User: The target is the PX domain of human HCLS1-binding protein 3.

Target sequence: GLDLTVPQHQEVRGKMMSGHVEYQILVVTRLAAFKSAKHRPEDVVQFLVSKKYSEIEEFYQKLSSRYAAASLPPLPRKVLFVGESDIRERRAVFNEILRCVSKDAELAGSPELLEFLGTRSPGA

Starting binder: GPLEDGKGFFLYDQFSISEGLAIVAEAAKFDREARELAREFRGKKMSEEEKEEFYERLAEILVRLFRHNREFAREMTDEKLQEILAEEKRRQ

Modelled complex:
């Protein structure tokens, strides 16, 4: 099926004291929804999707509201200022959340997940 | 405090504009520039450029307050931030 991890991130700096983090979600899947005409049914495709905290938060909230029985780890708490270690901790939490999503049959097959991962990101 | 080594990066994408304005309102209790920022942006439909300006000015205010206002630094804990955000969520 479907394997989701968050192996890396990039800091995108605005002015000196502000910016955001883009989390790279690695998708490894055999699902037909992610394949083009040149793929065979047995092929495994691998690609990265870049997401910010707010985009992951929106996705998380959609899942929580529609799939009330889902037992997902909580989102990282919001704080005013972060350092590198804080960002790594957040990435690990997002990694665990997405791992849980990928292992839950209802969530892994959800249209919300397809929409979240379907942002234009050509295969690797 | 939040300006210790390794913590100097305000992540604005975690806050909605309404959450950002709630943080500004708390800072306004301690600071004239924060009050001015609140008045300027209260109820305003912001362009993307204006949102960036808002968050950059908020970051500068927060840095200055944490550095130079001991009462603010003591009161604005992570727990206080969670209270501010929770109250804002109830208003929505």
């Amino acid at each position: 099926g479907l394997d989701l991890t968050v192996p890396q991130h990039q800091e995108v700096r605005g002015k000196m004291m502000s910016g955001h983090v883009e989390y790279q979600i690695l998708v490894v899947t055999r699902l037909a929804a992610f394949k083009s005409a040149k793929h065979r049914p047995e092929d495994v495709v691998q690609f990265l999707v870049s997401k910010k905290y707010s985009e992951i938060e929106e996705f998380y909230q959609k899942l929580s509201s529609r799939y009330a029985a889902a037992s997902l780890p909580p989102l990282p708490r919001k704080v005013l200022f972060v350092g590198e270690s804080d960002i790594r901790e957040r990435r690990a939490v997002f990694n665990e959340i997405l791992r849980c999503v990928s292992k839950d049959a209802e969530l892994a097959g959800s249209p919300e997940l397809l929409e979240f991962l379907g942002t234009r990101s050509p295969g690797a | 405090g939040p300006l210790e080594d390794g913590k100097g990066f305000f992540l604005y994408d975690q806050f909605s504009i309404s959450e950002g304005l709630a943080i500004v309102a708390e800072a306004a209790k301690f600071d004239r520039e924060a009050r001015e920022l609140a008045r300027e942006f209260r109820g305003k439909k912001m362009s993307e450029e204006e949102k960036e300006e808002f968050y950059e000015r908020l970051a500068e205010i927060l840095v200055r307050l944490f550095r130079h206002n001991r009462e603010f630094a003591r009161e604005m804990t992570d727990e206080k931030l969670q209270e501010i955000l929770a109250e804002e969520k109830r208003r929505q």

Advisor: All structures and binding effects here are predictions, with no binder made or tested.

User: In the first round, which binds more tightly, the starting binder or its Ser18→Gly + Ala38→Leu + Val63→Ile variant?

Advisor: The variant, by a slight predicted margin, so it becomes the incumbent. Binder positions 18 and 38 make no lasting target contact. Ile63, like valine, rests against target Met17 and Phe81. Its extra carbon may improve the fit, but no single substitution can be credited.

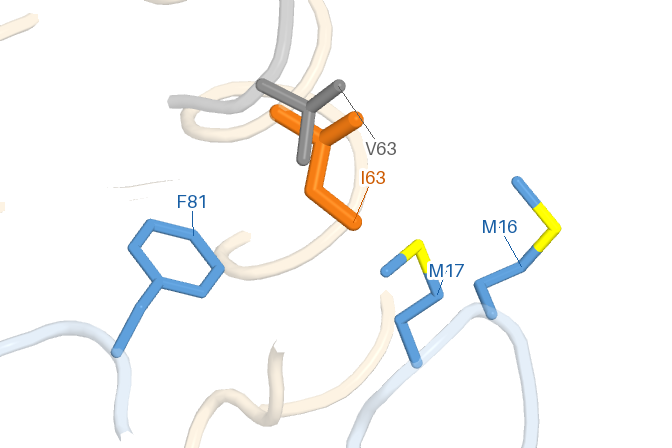
Val63→Ile beside target Met16, Met17 and Phe81, with the old side chain gray, the new orange and target residues blue. Only one of the repeated predictions is pictured each time, with dashes for its possible hydrogen bonds; the text goes by what most predictions agree on, which may be fewer bonds.

User: Does Gly8→Val leave binding unchanged?

Advisor: No, predicted binding goes up, and Val8 is kept. Glycine in this binder loop only grazes target Met17 and Val82, whereas valine lies against target Phe81 and Val82, plausibly burying more nonpolar surface. Binder Asp13 also gains a salt bridge to target Lys52 and a hydrogen bond to Ser54.

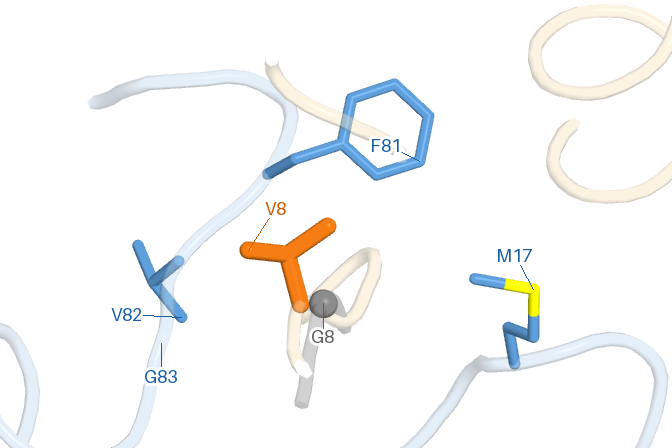
Gly8→Val beside target Met17, Phe81 and Val82.

User: What's Val8→Gly + Leu11→Asp + Arg70→Pro likely to do to binding?

Advisor: Likely enhance it, the predictions say, so all three enter the incumbent. Restoring Gly8 gives up valine's packing, and binder position 70 stays off the interface. Leu11 touches target His20, Val21, Val82 and Ile87; Asp11 keeps only His20. Meanwhile, binder Phe9 gains target His20 and Val21, and the binder's Lys7 backbone bonds to target Arg13, suggesting a better-seated loop.

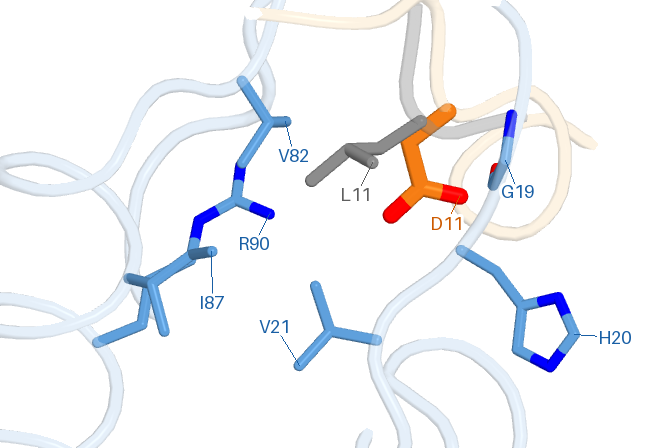
Leu11→Asp beside target His20, Val21, Val82 and Ile87.

User: True or false: Phe10→Ile + Asp11→Asn + Leu85→Trp makes the binder weaker.

Advisor: True, it is predicted to be far weaker, and the incumbent stays. Ile10 retains the backbone hydrogen bonds to target Met17 and Gly19 but loses Leu80. Asn11 drops a charge and adds target Val82, while Trp85 adds target Val79 and Leu80. Losing the ring or the charge may outweigh those additions.

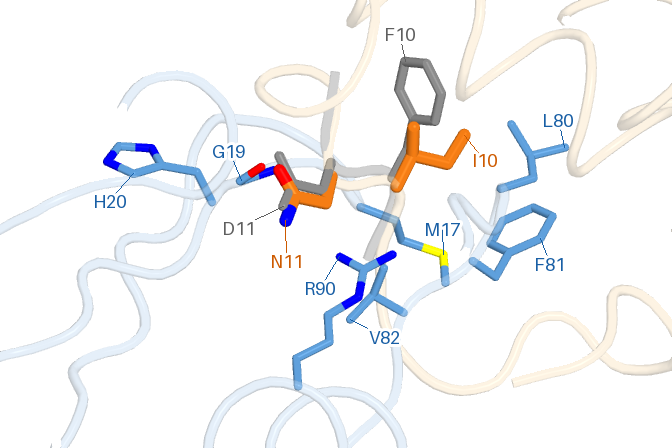
Phe10→Ile + Asp11→Asn beside target His20, Leu80 and Phe81.

User: Does Leu3→Met sacrifice binding strength?

Advisor: No, modelled strength is preserved, though without a gain Leu3 stays. Leucine touches target Met17 and Phe81; methionine, also hydrophobic, keeps Phe81.

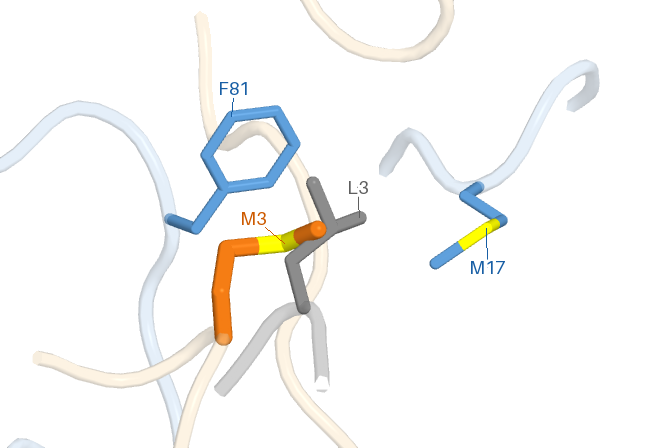
Leu3→Met beside target Met17 and Phe81.

User: Which binds more tightly, the incumbent or Pro2→Glu + Asp13→Glu + Glu60→Arg?

Advisor: Neither; they are predicted to be equivalent, so the incumbent remains. Glu2 largely gives up proline's contacts with target Phe81, Val82 and Gly83. Glu13 loses the salt bridge to target Lys52 but still hydrogen-bonds to Tyr53 and Ser54. Binder position 60 meets target Met16 with either charge.

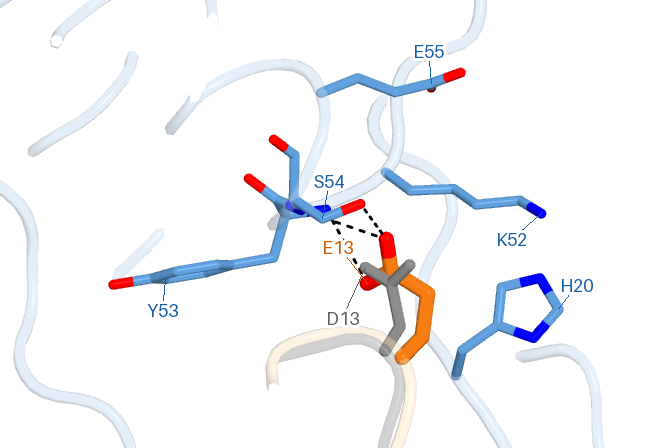
Asp13→Glu beside target Lys52, Tyr53 and Ser54.

User: Does Asn69→Asp leave binding unchanged?

Advisor: Yes, essentially unchanged in the predictions, and it is not adopted. Neither residue holds a target contact, and a new salt bridge from binder Glu79 to target Arg77 brings no evident benefit.

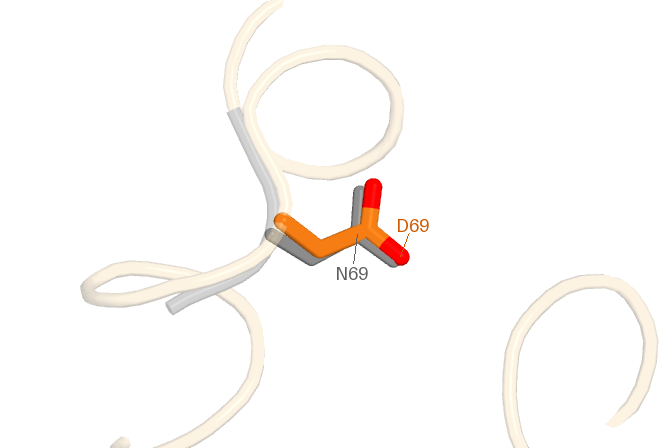
Asn69→Asp, with no target residue near enough to draw.

User: What's Phe9→Tyr + Ile63→Asn + Phe66→Leu likely to do?

Advisor: Likely diminish predicted binding slightly, leaving the incumbent in place. Tyr9 hydrogen-bonds to the target's His20 backbone but loses its Glu11, Arg13, Val21 and Ile87. Asn63 trades target Phe81 for bonds to the Met16 and Met17 backbone, and Leu66 loses target Leu80. The new hydrogen bonds may not quite repay the lost packing.

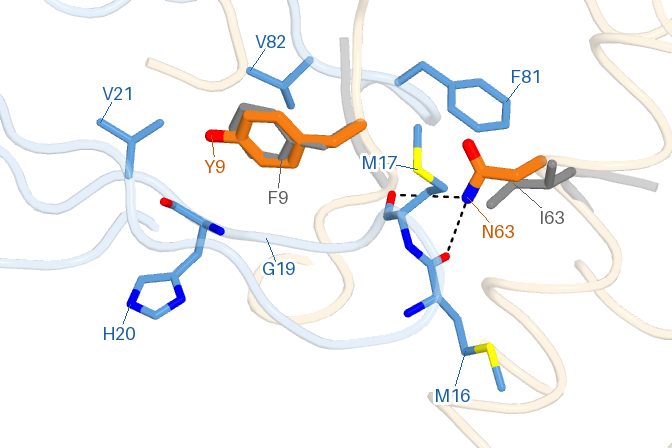
Phe9→Tyr + Ile63→Asn beside target Met16, Met17, His20 and Phe81.

User: True or false: Gly20→Ala + Glu60→Arg + Ile63→Val weakens binding.

Advisor: False; computed binding barely shifts, and none is kept. Binder position 20 remains off the interface, Arg60 still meets target Met16, and Val63 covers target Met17 and Phe81 as isoleucine does.

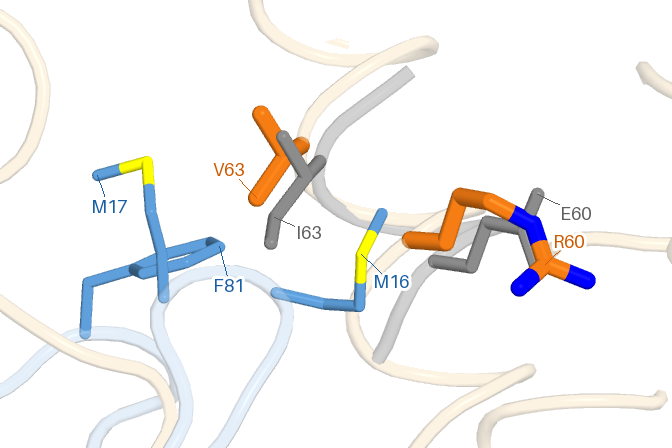
Ile63→Val + Glu60→Arg beside target Met16, Met17 and Phe81.

User: Does Phe9→Tyr + Asp11→Tyr + Ile63→Asn sacrifice strength?

Advisor: No, predicted strength holds, as does the incumbent. Asn63 again loses target Phe81, and Tyr9 gives up much of phenylalanine's packing. Tyr11, however, reaches beyond target His20 to Val21, Val82 and Ile87, and hydrogen-bonds to target Glu11 and Arg13. One ring may be standing in for the other.

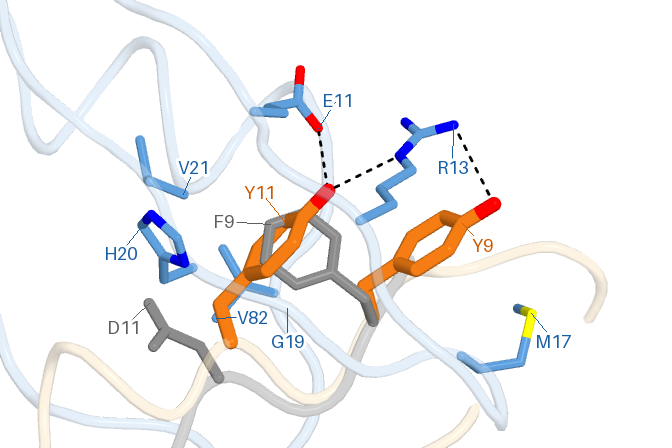
Phe9→Tyr + Asp11→Tyr beside target Glu11, Arg13, Val21 and Val82.

User: Which binds more tightly, Gly8→Tyr or the incumbent?

Advisor: Neither has a predicted edge, so Gly8 stays. Tyrosine turns glancing contacts into packing against target Phe81, Val82 and Gly83. But binder Pro2 loses target Phe81, and binder Lys7 loses its bond to target Arg13, perhaps cancelling the gain.

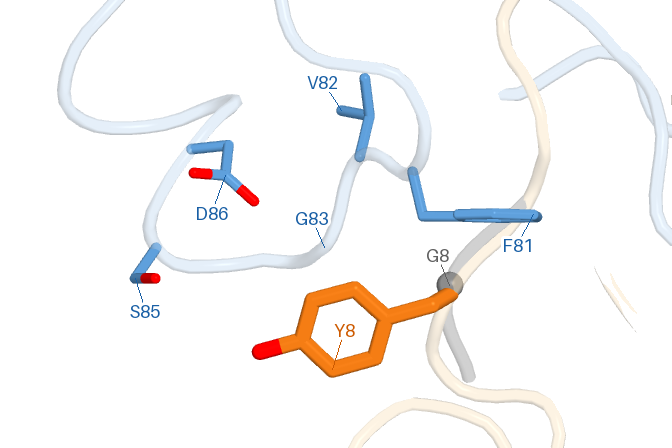
Gly8→Tyr beside target Phe81, Val82 and Gly83.

User: Does Asp11→Leu + Tyr12→Lys + Ile63→Val leave binding unchanged?

Advisor: No, modelled binding goes down, and nothing from this round is kept. Leu11 adds target Val82, Lys12 shifts from target Ser18 to Gly19, and Val63 keeps isoleucine's partners. Binder Phe9 loses target Val21, hinting at a less favorable loop arrangement.

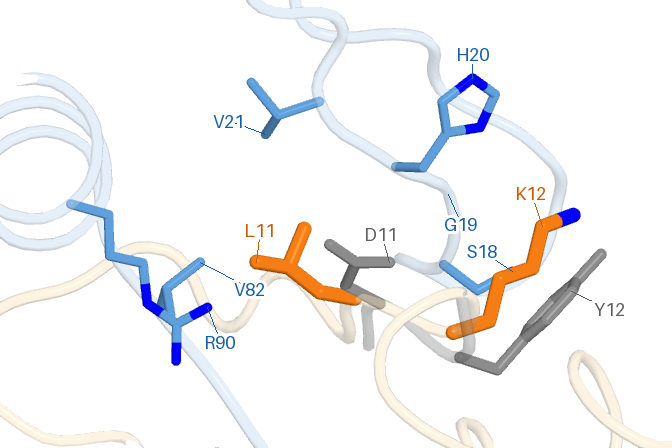
Asp11→Leu + Tyr12→Lys beside target Ser18, Gly19, His20 and Val82.

User: What's Pro2→Asn + Phe66→His + Leu81→Tyr likely to do?

Advisor: Likely diminish predicted binding greatly, so the incumbent stands. Asn2 swaps some packing for hydrogen bonds to target Phe81 and Asp86. Binder His66 and Met76 both lose target Leu80, and binder Tyr81 loses target Val79. More polar side chains probably suit this hydrophobic loop poorly, though their separate effects are unknown.

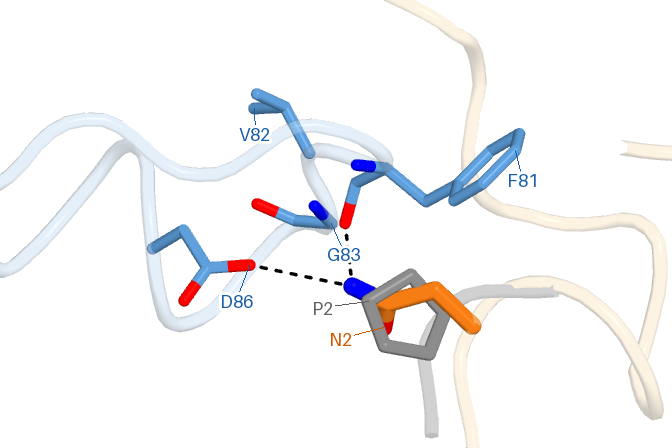
Pro2→Asn beside target Phe81, Val82, Gly83 and Asp86.

User: True or false: Gly8→Phe + Phe9→Trp + Asp13→Glu makes the binder weaker.

Advisor: True, it is expected to be weaker and is set aside. Phe8 settles against target Phe81, Val82 and Gly83, Trp9 exchanges target His20 for Met17, and Glu13 lacks the salt bridge to target Lys52. Since Glu13 is tolerated in an earlier round, the bulky rings are likelier causes.

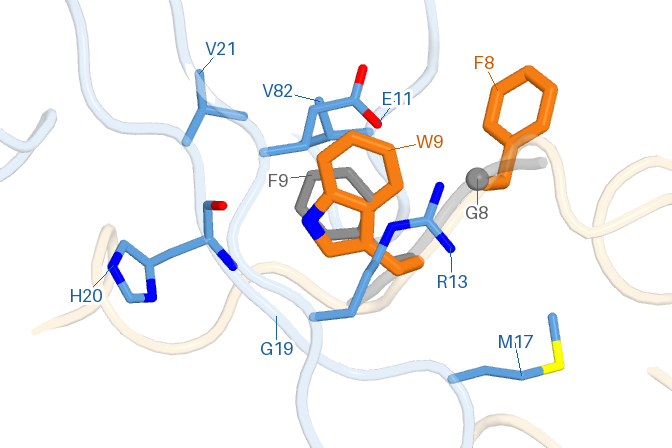
Phe9→Trp + Gly8→Phe beside target Met17, His20 and Val82.

User: Does Gly6→Phe + Gly8→Phe + Phe9→Trp sacrifice strength?

Advisor: Yes, predicted strength falls, and the incumbent stays. Phe6 makes new contacts with target Arg13 and Met17, and Phe8 packs as before, but Trp9 again misses target His20. Both rounds with Phe8 and Trp9 lose ground, suggesting that the pair crowds the loop.

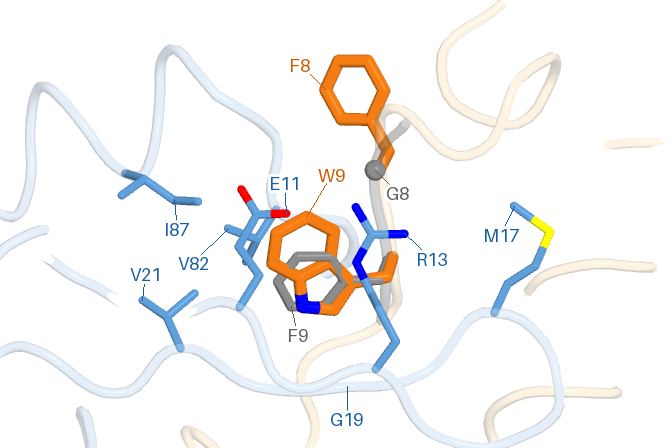
Phe9→Trp + Gly8→Phe beside target Arg13, Val21, Val82 and Ile87.

User: Which binds more tightly, Asp11→Leu or the incumbent?

Advisor: The incumbent, by a large predicted margin. Leucine adds target Val21 and Val82 to His20, yet binder Phe9 loses target Glu11 and His20, and binder Lys7 loses its bond to target Arg13. This lone substitution supports Asp11 as a source of the third round's gain. Leucine may disturb Phe9 without replacing its contacts as Tyr11 appears to.

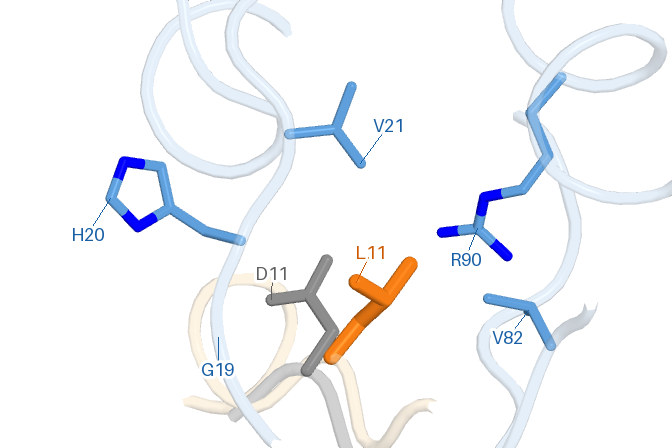
Asp11→Leu beside target His20, Val21 and Val82.

User: Which design is best overall?

Advisor: The third round's, with Leu11→Asp + Ser18→Gly + Ala38→Leu + Val63→Ile + Arg70→Pro. It is predicted to bind far better than the start, through a confidently modelled interface.

Final binder: GPLEDGKGFFDYDQFSIGEGLAIVAEAAKFDREARELLREFRGKKMSEEEKEEFYERLAEILIRLFRHNPEFAREMTDEKLQEILAEEKRRQ

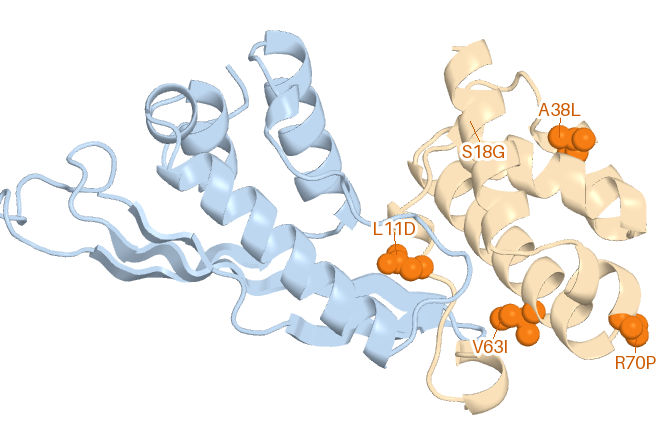
The final complex, with the target pale blue, the binder pale orange and side chains that differ from the start as orange spheres.

User: What does this target want from a binder?

Advisor: The predictions favor hydrophobic cover for target Val79, Leu80 and Phe81, supplied by binder Phe10, Phe15, Ile23, Leu62, Phe66, Met76, Leu81 and isoleucine or valine at 63.

In the binder's loop, they favor Phe9 and Phe10, anchored by backbone hydrogen bonds, followed by aspartate at 11. Polar contacts complete the modelled interface: binder Asp13 with target Lys52, Tyr53 and Ser54, binder Gln14 with target Arg90, and binder Glu19 with target Lys78. The last two positions are never varied.

The predictions disfavor leucine at binder position 11. Judging only from combined substitutions, they also argue against pairing Phe8 with Trp9, removing the ring at 10, or making 66 and 81 more polar. Extra contacts at one position are worth little if neighboring residues lose theirs.